Minibinder design against a bacterial CENP-V/GFA domain-containing protein

Target sequence: MKINGSCHCGKITYSAKIDRDAVYLCHCTECQSISGSPFRWAVPVAEDNFNLLTGHPKTYIKKVSEDGIESHQLFCPDCASPLYATNSSPGPKTFNLRLGTAVQRNQLKPKIQYWHRSVQKWVDDIDKVESVESK

Starting binder sequence: NLNLSDEQIRQLALILVNAAYGEKVTEDEAEQKAEELFQEVKGMSAKEARARLEKLASKIPGGGHEAPNIIKTIVAALHQ

A model of the two together, with the target as the first chain:
């Protein structure tokens, strides 16, 4: 599936070729913290299927001290939108593309949940939370 | 980086087309609209190209918060 997207302000733009069956949520506490939300919504994309069209993401480096592998979080320095994550491992890169930035995000339902053991308990009952149609 | 190829500029136009039309068009229809838009604005002045692209962006649901910078980038790439 071909998709395109941008950060919130539009300074950083991309195109990507994704497998929509690989769309996931991750509930781990690190994903909650770095996302500022109950989970991370993403898809793995091989580097050769990702094309940064314009702009320059900034990198936040999370240290992974035990084996020296760094987690790299790429985001817009102007509007803070998270774009993708990768790591410092040798070899071909996989980008975990943040699907809130995709124009086609309404078509990108998650197919698998990782770290469900760490789910915010209220997420399982989200349909019981009072809804307001707008505001 | 303002040294964008014609294909890269078409890809930026495709972002705006997909944002404006969404699922109302097929992938092939969106690509055709992006090609037509690219050829149209390529022949315009910077002022005319900006106005034409802003007209499309006005159709984006939720106001098209990404559109001003994408439009600026297209116009700058065509008129540098």
């Amino acid at each position: 599936m071909k998709i395109n997207g941008s950060c919130h302000c539009g300074k950083i733009t991309y195109s990507a070729k994704i497998d929509r069956d690989a769309v996931y949520l991750c509930h781990c506490t690190e994903c909650q913290s770095i996302s500022g939300s109950p989970f991370r919504w993403a898809v793995p994309v091989a580097e050769d299927n990702f094309n940064l069209l314009t702009g320059h993401p900034k990198t936040y480096i999370k240290k992974v001290s035990e084996d020296g592998i760094e987690s790299h979080q790429l985001f817009c320095p102007d509007c803070a939108s998270p774009l993708y994550a990768t790591n410092s491992s040798p070899g071909p890169k996989t980008f975990n593309l943040r699907l809130g930035t995709a124009v086609q995000r309404n078509q990108l339902k998650p197919k698998i949940q990782y770290w469900h053991r760490s789910v915010q308990k209220w997420v399982d009952d989200i349909d019981k939370v009072e809804s307001v149609e707008s505001k | 980086n303002l040294n964008l190829s014609d294909e890269q500029i078409r890809q930026l136009a495709l972002i705006l087309v997909n944002a404006a039309y969404g699922e109302k068009v097929t992938e092939d229809e969106a690509e055709q609209k992006a090609e037509e838009l690219f050829q149209e604005v390529k022949g315009m002045s910077a002022k005319e190209a900006r106005a034409r692209l802003e007209k499309l962006a006005s159709k984006i649901p939720g106001g098209g918060h990404e559109a001003p910078n994408i439009i600026k980038t297209i116009v700058a790439a065509l008129h540098q």

All structures and binding outcomes described here come from computation, not from experiment.

Design 1. L14V+E23I+E31R+I70V comes out far behind the starting binder in the prediction. The binder is no longer placed reliably. Originally its Ile70 rests on target Gly10 and Thr13 and its Glu23 on target Gln107, while its Leu14 and Glu31 graze the target. The four mutations cannot be judged separately.

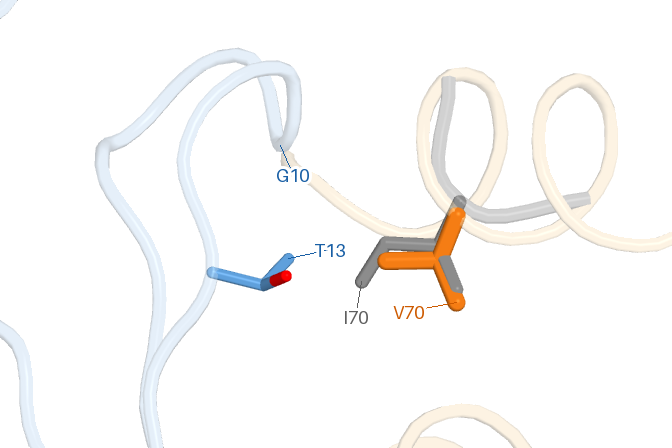
I70V overlaid on the earlier pose near target Gly10 and Thr13, with the old side chain gray, the new one orange and target residues blue. Each close-up shows one of several predicted models, with close polar atoms joined by dashes; only those that persist from model to model count as bonds in the text.

Design 2. E23I alone is predicted to be severely damaging. Binder Glu23 lies in a loop against target Gln107, and with isoleucine there is no dependable binding mode. This position may suit a charged side chain better than a branched, hydrophobic one.

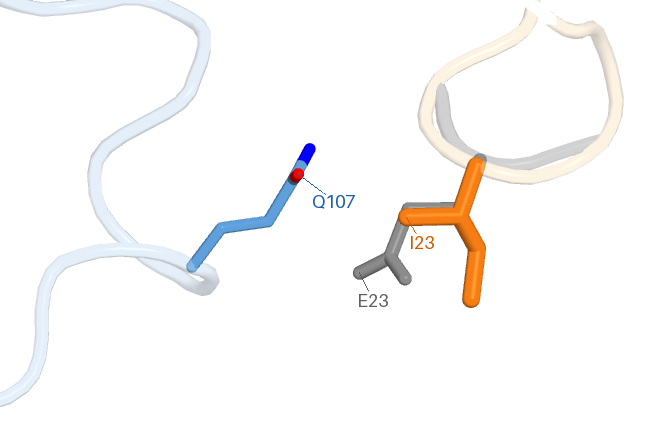
E23I beside target Gln107.

Design 3. L4I+E23L+H65G+E66D is strongly disfavored by the calculation. No convincing complex forms. In the working design, binder His65 lies against target His8 and hydrogen-bonds to its backbone, and binder Leu4 meets target Thr54. Removing the histidine ring could be costly, but so could another hydrophobic residue at position 23 or either subtler mutation.

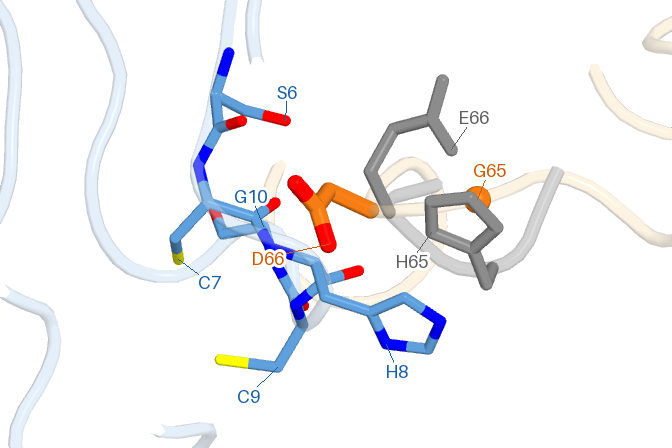
E66D and H65G overlaid on the earlier pose, along target Ser6 to Gly10.

Design 4. L12P has a large negative predicted effect. Binder Leu12 reaches from helix 1 to the target's strand residues Thr13 and Thr54, whereas the variant has no settled position. Proline lacks a backbone amide hydrogen, so it probably disturbs the helix as well as removing this packing.

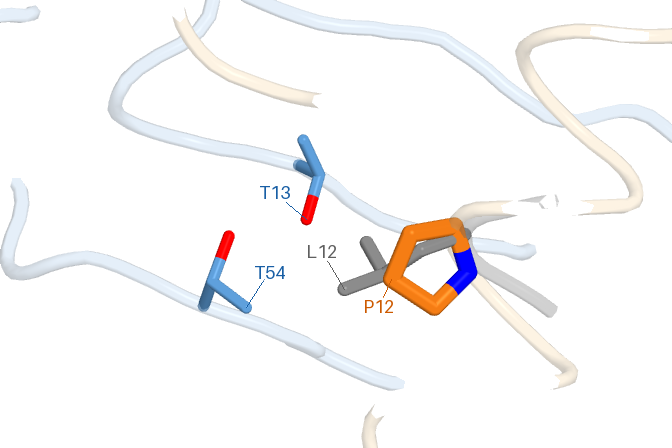
L12P overlaid on the earlier pose, near target Thr13 and Thr54.

Design 5. E66R is superior by the score. Binder Glu66, in helix 4, only skims the target from Ser6 to Gly10. Arginine packs against and hydrogen-bonds to target Ser6, touches Val103 and bonds to the backbone of Thr101. Its length and hydrogen-bond donors seem to engage groups that glutamate cannot. Elsewhere, binder Asn18 gains a hydrogen bond to target Asn4. E66R enters the working design.

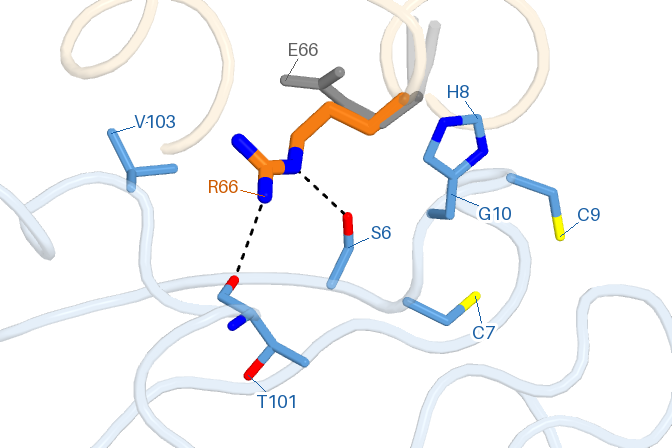
E66R among target Ser6 to Gly10, Thr101 and Val103.

Design 6. Q11N+L14A+E27R+E31V is far inferior by the score. The model cannot dock it with confidence. In the working design, binder Glu27 leans on target Lys2 and binder Glu31 forms a salt bridge with it. Replacing both helix 2 acids plausibly makes this patch unwelcoming to lysine, though the shorter side chains in helix 1 may contribute.

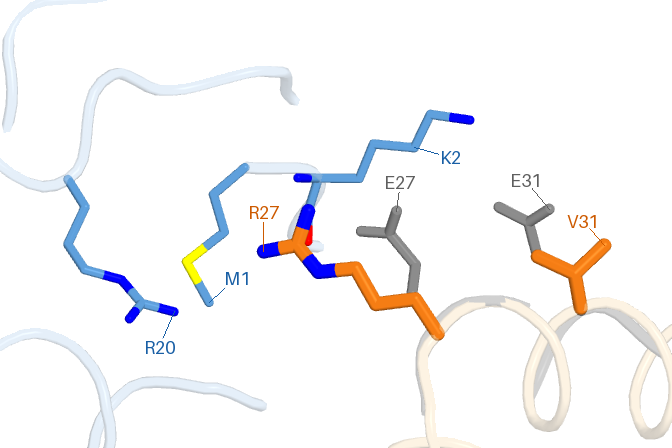
E27R and E31V overlaid on the earlier pose, near target Met1, Lys2 and Arg20.

Design 7. Q11E is predicted to be tolerated, with no clear gain. Binder Glu11, in helix 1, keeps glutamine's contact with target Leu53 and adds a salt bridge to target Lys2. Binder Glu27 loses its packing on that lysine, so one interaction may offset the other. The working design is unchanged.

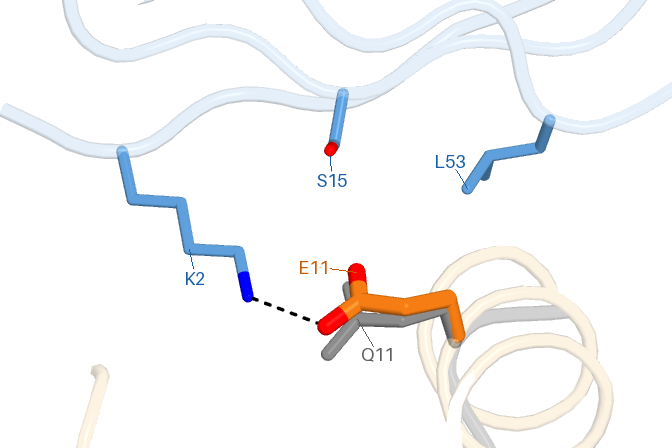
Q11E with target Lys2, Ser15 and Leu53.

Design 8. Q8N+Q11E+K24R+K55E comes out ahead in the prediction. The exchange at target Lys2 recurs, and binder Leu12 now also reaches target Leu53. Binder residue 8 only brushes that leucine before and after, and residues 24 and 55 make no lasting target contact. Since Q11E alone is neutral, the other mutations appear to matter, but the contacts do not show which. All four join the working design.

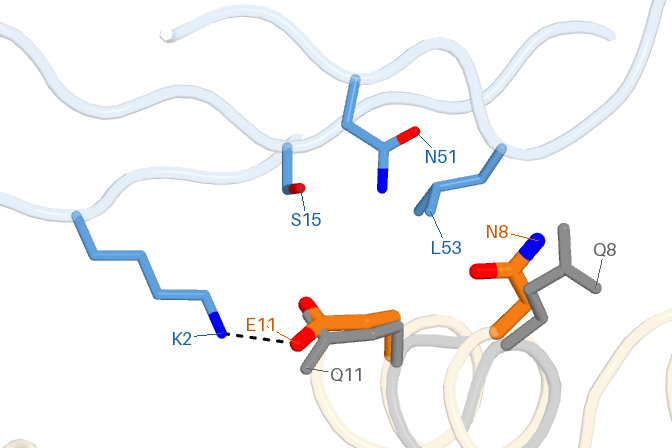
Q11E and Q8N with target Lys2, Ser15, Asn51 and Leu53.

Design 9. E11H+L12E+L14F+R66F is predicted to be highly damaging. No trustworthy complex remains. The mutations remove the acid that pairs binder position 11 with target Lys2, put a charge where binder Leu12 packs, and replace binder Arg66 with a ring unable to make its hydrogen bonds. Any of these could contribute, as could the added bulk at position 14.

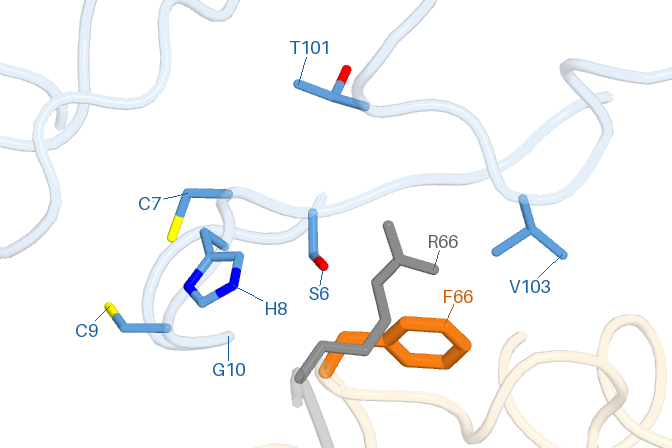
R66F near target Ser6 to Gly10, Thr101 and Val103.

Design 10. For N18R, the predicted effect is strongly negative. Arginine in helix 1 retains the hydrogen bond to target Asn4 but brings positive charge close to target Lys2, which loses its salt bridge with binder Glu31. Binder Arg66 also sits near target Arg105 and stops packing on Ser6, and binder Leu12 slips off target Leu53. Charge repulsion is a likely cause.

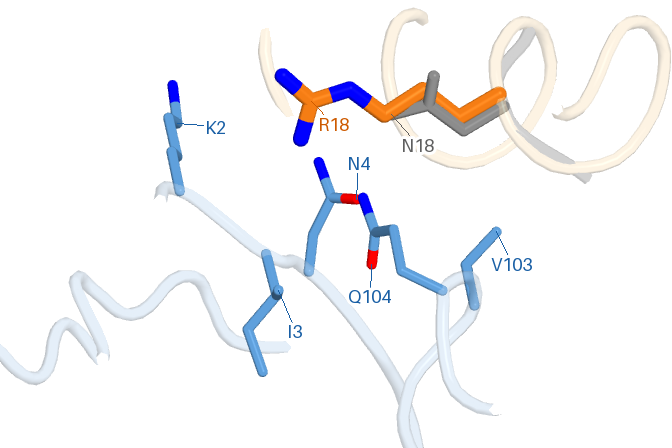
N18R near target Lys2, Ile3, Asn4, Val103 and Gln104.

Design 11. E23D is level with the working design by the score, and is not kept. The shorter acid gives up the contact with target Gln107 at no evident cost. Set beside E23I, this suggests that charge or polarity in this binder loop matters more than the contact itself.

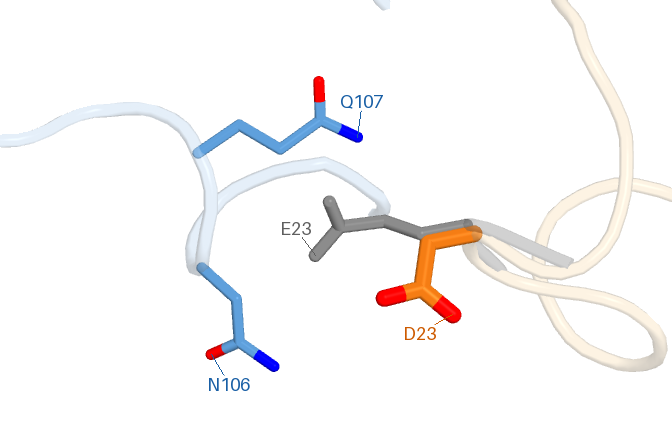
E23D beside target Asn106 and Gln107.

Design 12. The reversion R66E is inferior by the score. The hydrogen bonds to target Ser6 and Thr101 disappear, and glutamate again only skims the surface. This supports the reading of design 5.

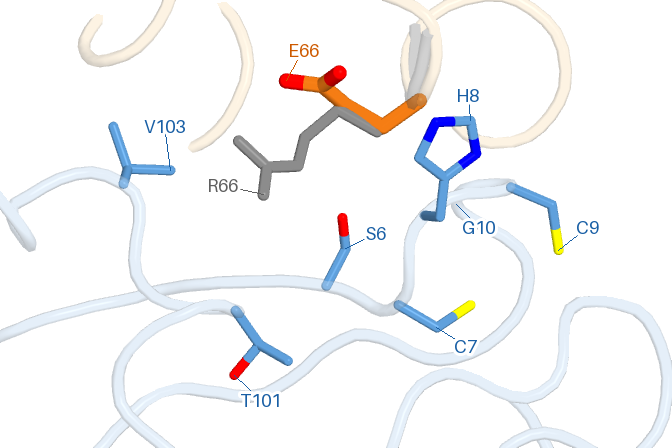
R66E with target Ser6 to Gly10, Thr101 and Val103.

Design 13. L14W falls far behind in the prediction. Binder Leu14, in helix 1, hardly meets target Lys2 and Asn4. Tryptophan presses against both, but the salt bridge from binder Glu31 to that lysine is lost. The large ring may be displacing an interaction worth more than the added packing.

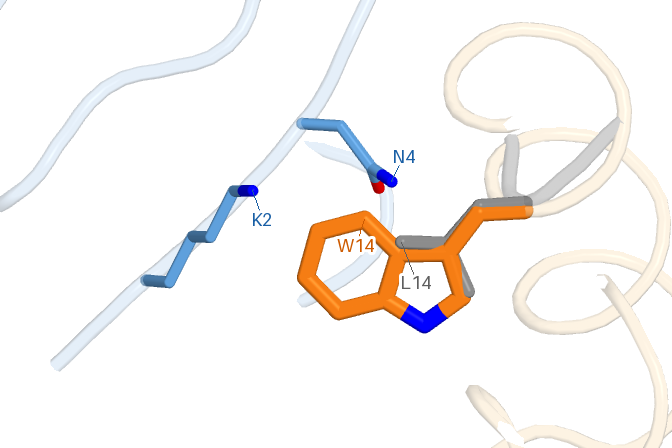
L14W beside target Lys2 and Asn4.

Design 14. The calculation heavily disfavors I70Y. Binder Ile70, in helix 4, fits against target Gly10 and Thr13, while tyrosine leaves the binder's placement uncertain. Glycine allows a close approach, and there is probably too little room for an aromatic ring.

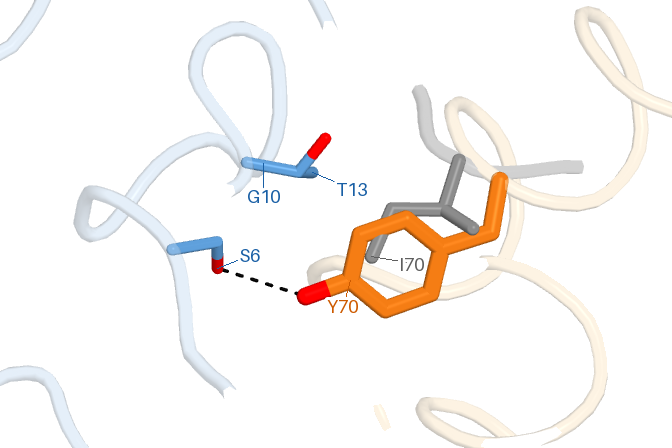
I70Y near target Ser6, Gly10 and Thr13.

Design 15. N1K+L14F+A19Q+E31R is markedly inferior by the score. Binder Arg31 faces target Lys2 with like charge in place of a salt bridge. Binder Phe14 settles on target Asn4, which loses its hydrogen bond to binder Asn18, and binder Leu12 and Glu23 also lose packing. The new Lys1 and Gln19 make no stable target contact. Repulsion and crowding are both plausible, but neither is isolated.

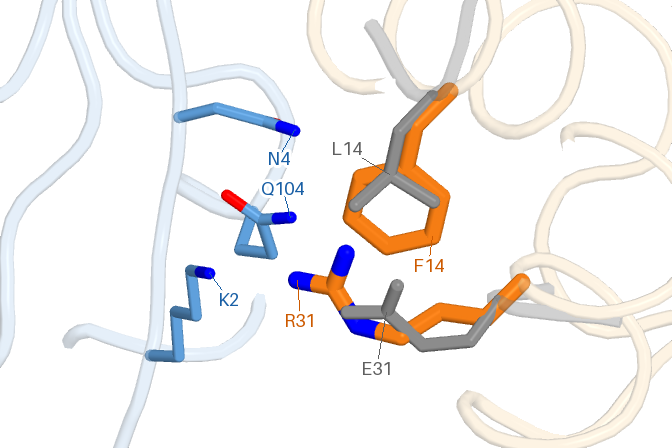
L14F and E31R with target Lys2, Asn4 and Gln104.

Design 16. E11M+L14I+E27D+R66Q has a large negative predicted effect. Binder Met11 still touches target Leu53 but cannot form the salt bridge to Lys2, and binder Gln66 misses the hydrogen bonds to target Ser6 and Thr101. Binder Leu12 loses target Leu53, while positions 14 and 27 stay marginal. The lost polar interactions together are a likely explanation.

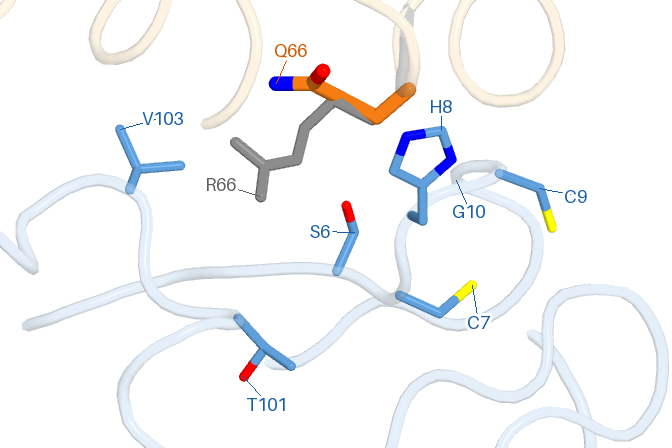
R66Q near target Ser6 to Gly10, Thr101 and Val103.

Design 17. N1K is neutral in the prediction. Neither asparagine nor lysine at the binder's N-terminus holds a contact with the target, and the working design stays as it is.

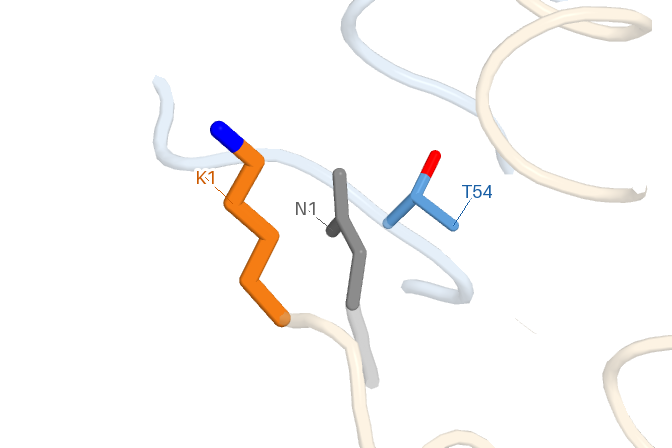
N1K with target Thr54.

The best binder overall is design 8, which carries Q8N+Q11E+K24R+K55E+E66R. It comes out far ahead of the start in the prediction, and its interface is modelled with confidence.

Final binder sequence: NLNLSDENIRELALILVNAAYGERVTEDEAEQKAEELFQEVKGMSAKEARARLEELASKIPGGGHRAPNIIKTIVAALHQ

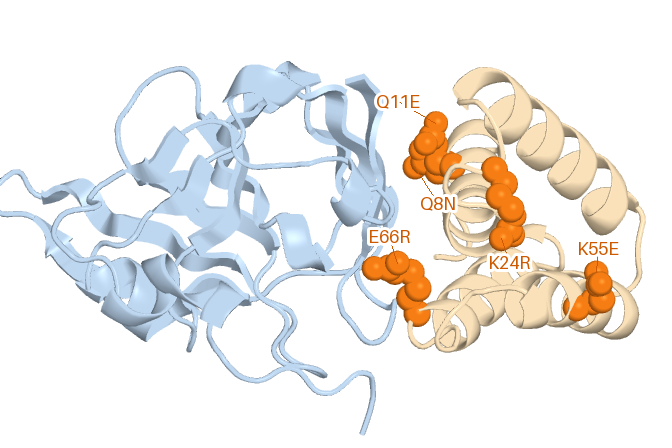
The whole final complex, with the target pale blue, the binder pale orange and the side chains that differ from the start as orange spheres.

In and around binder helix 4, the predictions favor arginine at position 66, where it hydrogen-bonds to target Ser6 and the Thr101 backbone, and isoleucine over tyrosine at position 70, against target Gly10 and Thr13. Binder His65 and Asn69 bond to the backbone of target His8 and Cys9, though neither is tested alone. On the target's strands, binder Leu4, Leu12 and Ile15 provide aliphatic packing across Asn4, Thr13, Leu53 and Thr54.

Around target Lys2 and Asn4, the predictions favor an acidic, uncrowded binder surface: Glu31 and Glu11 for salt bridges, a small polar Asn18, and leucine rather than an aromatic ring at position 14. Glutamine does about as well at position 11 in a direct comparison, and either acid suits position 23. The calculations argue against positive charge near target Lys2, proline at binder position 12, a hydrophobic residue at position 23, and giving up Arg66.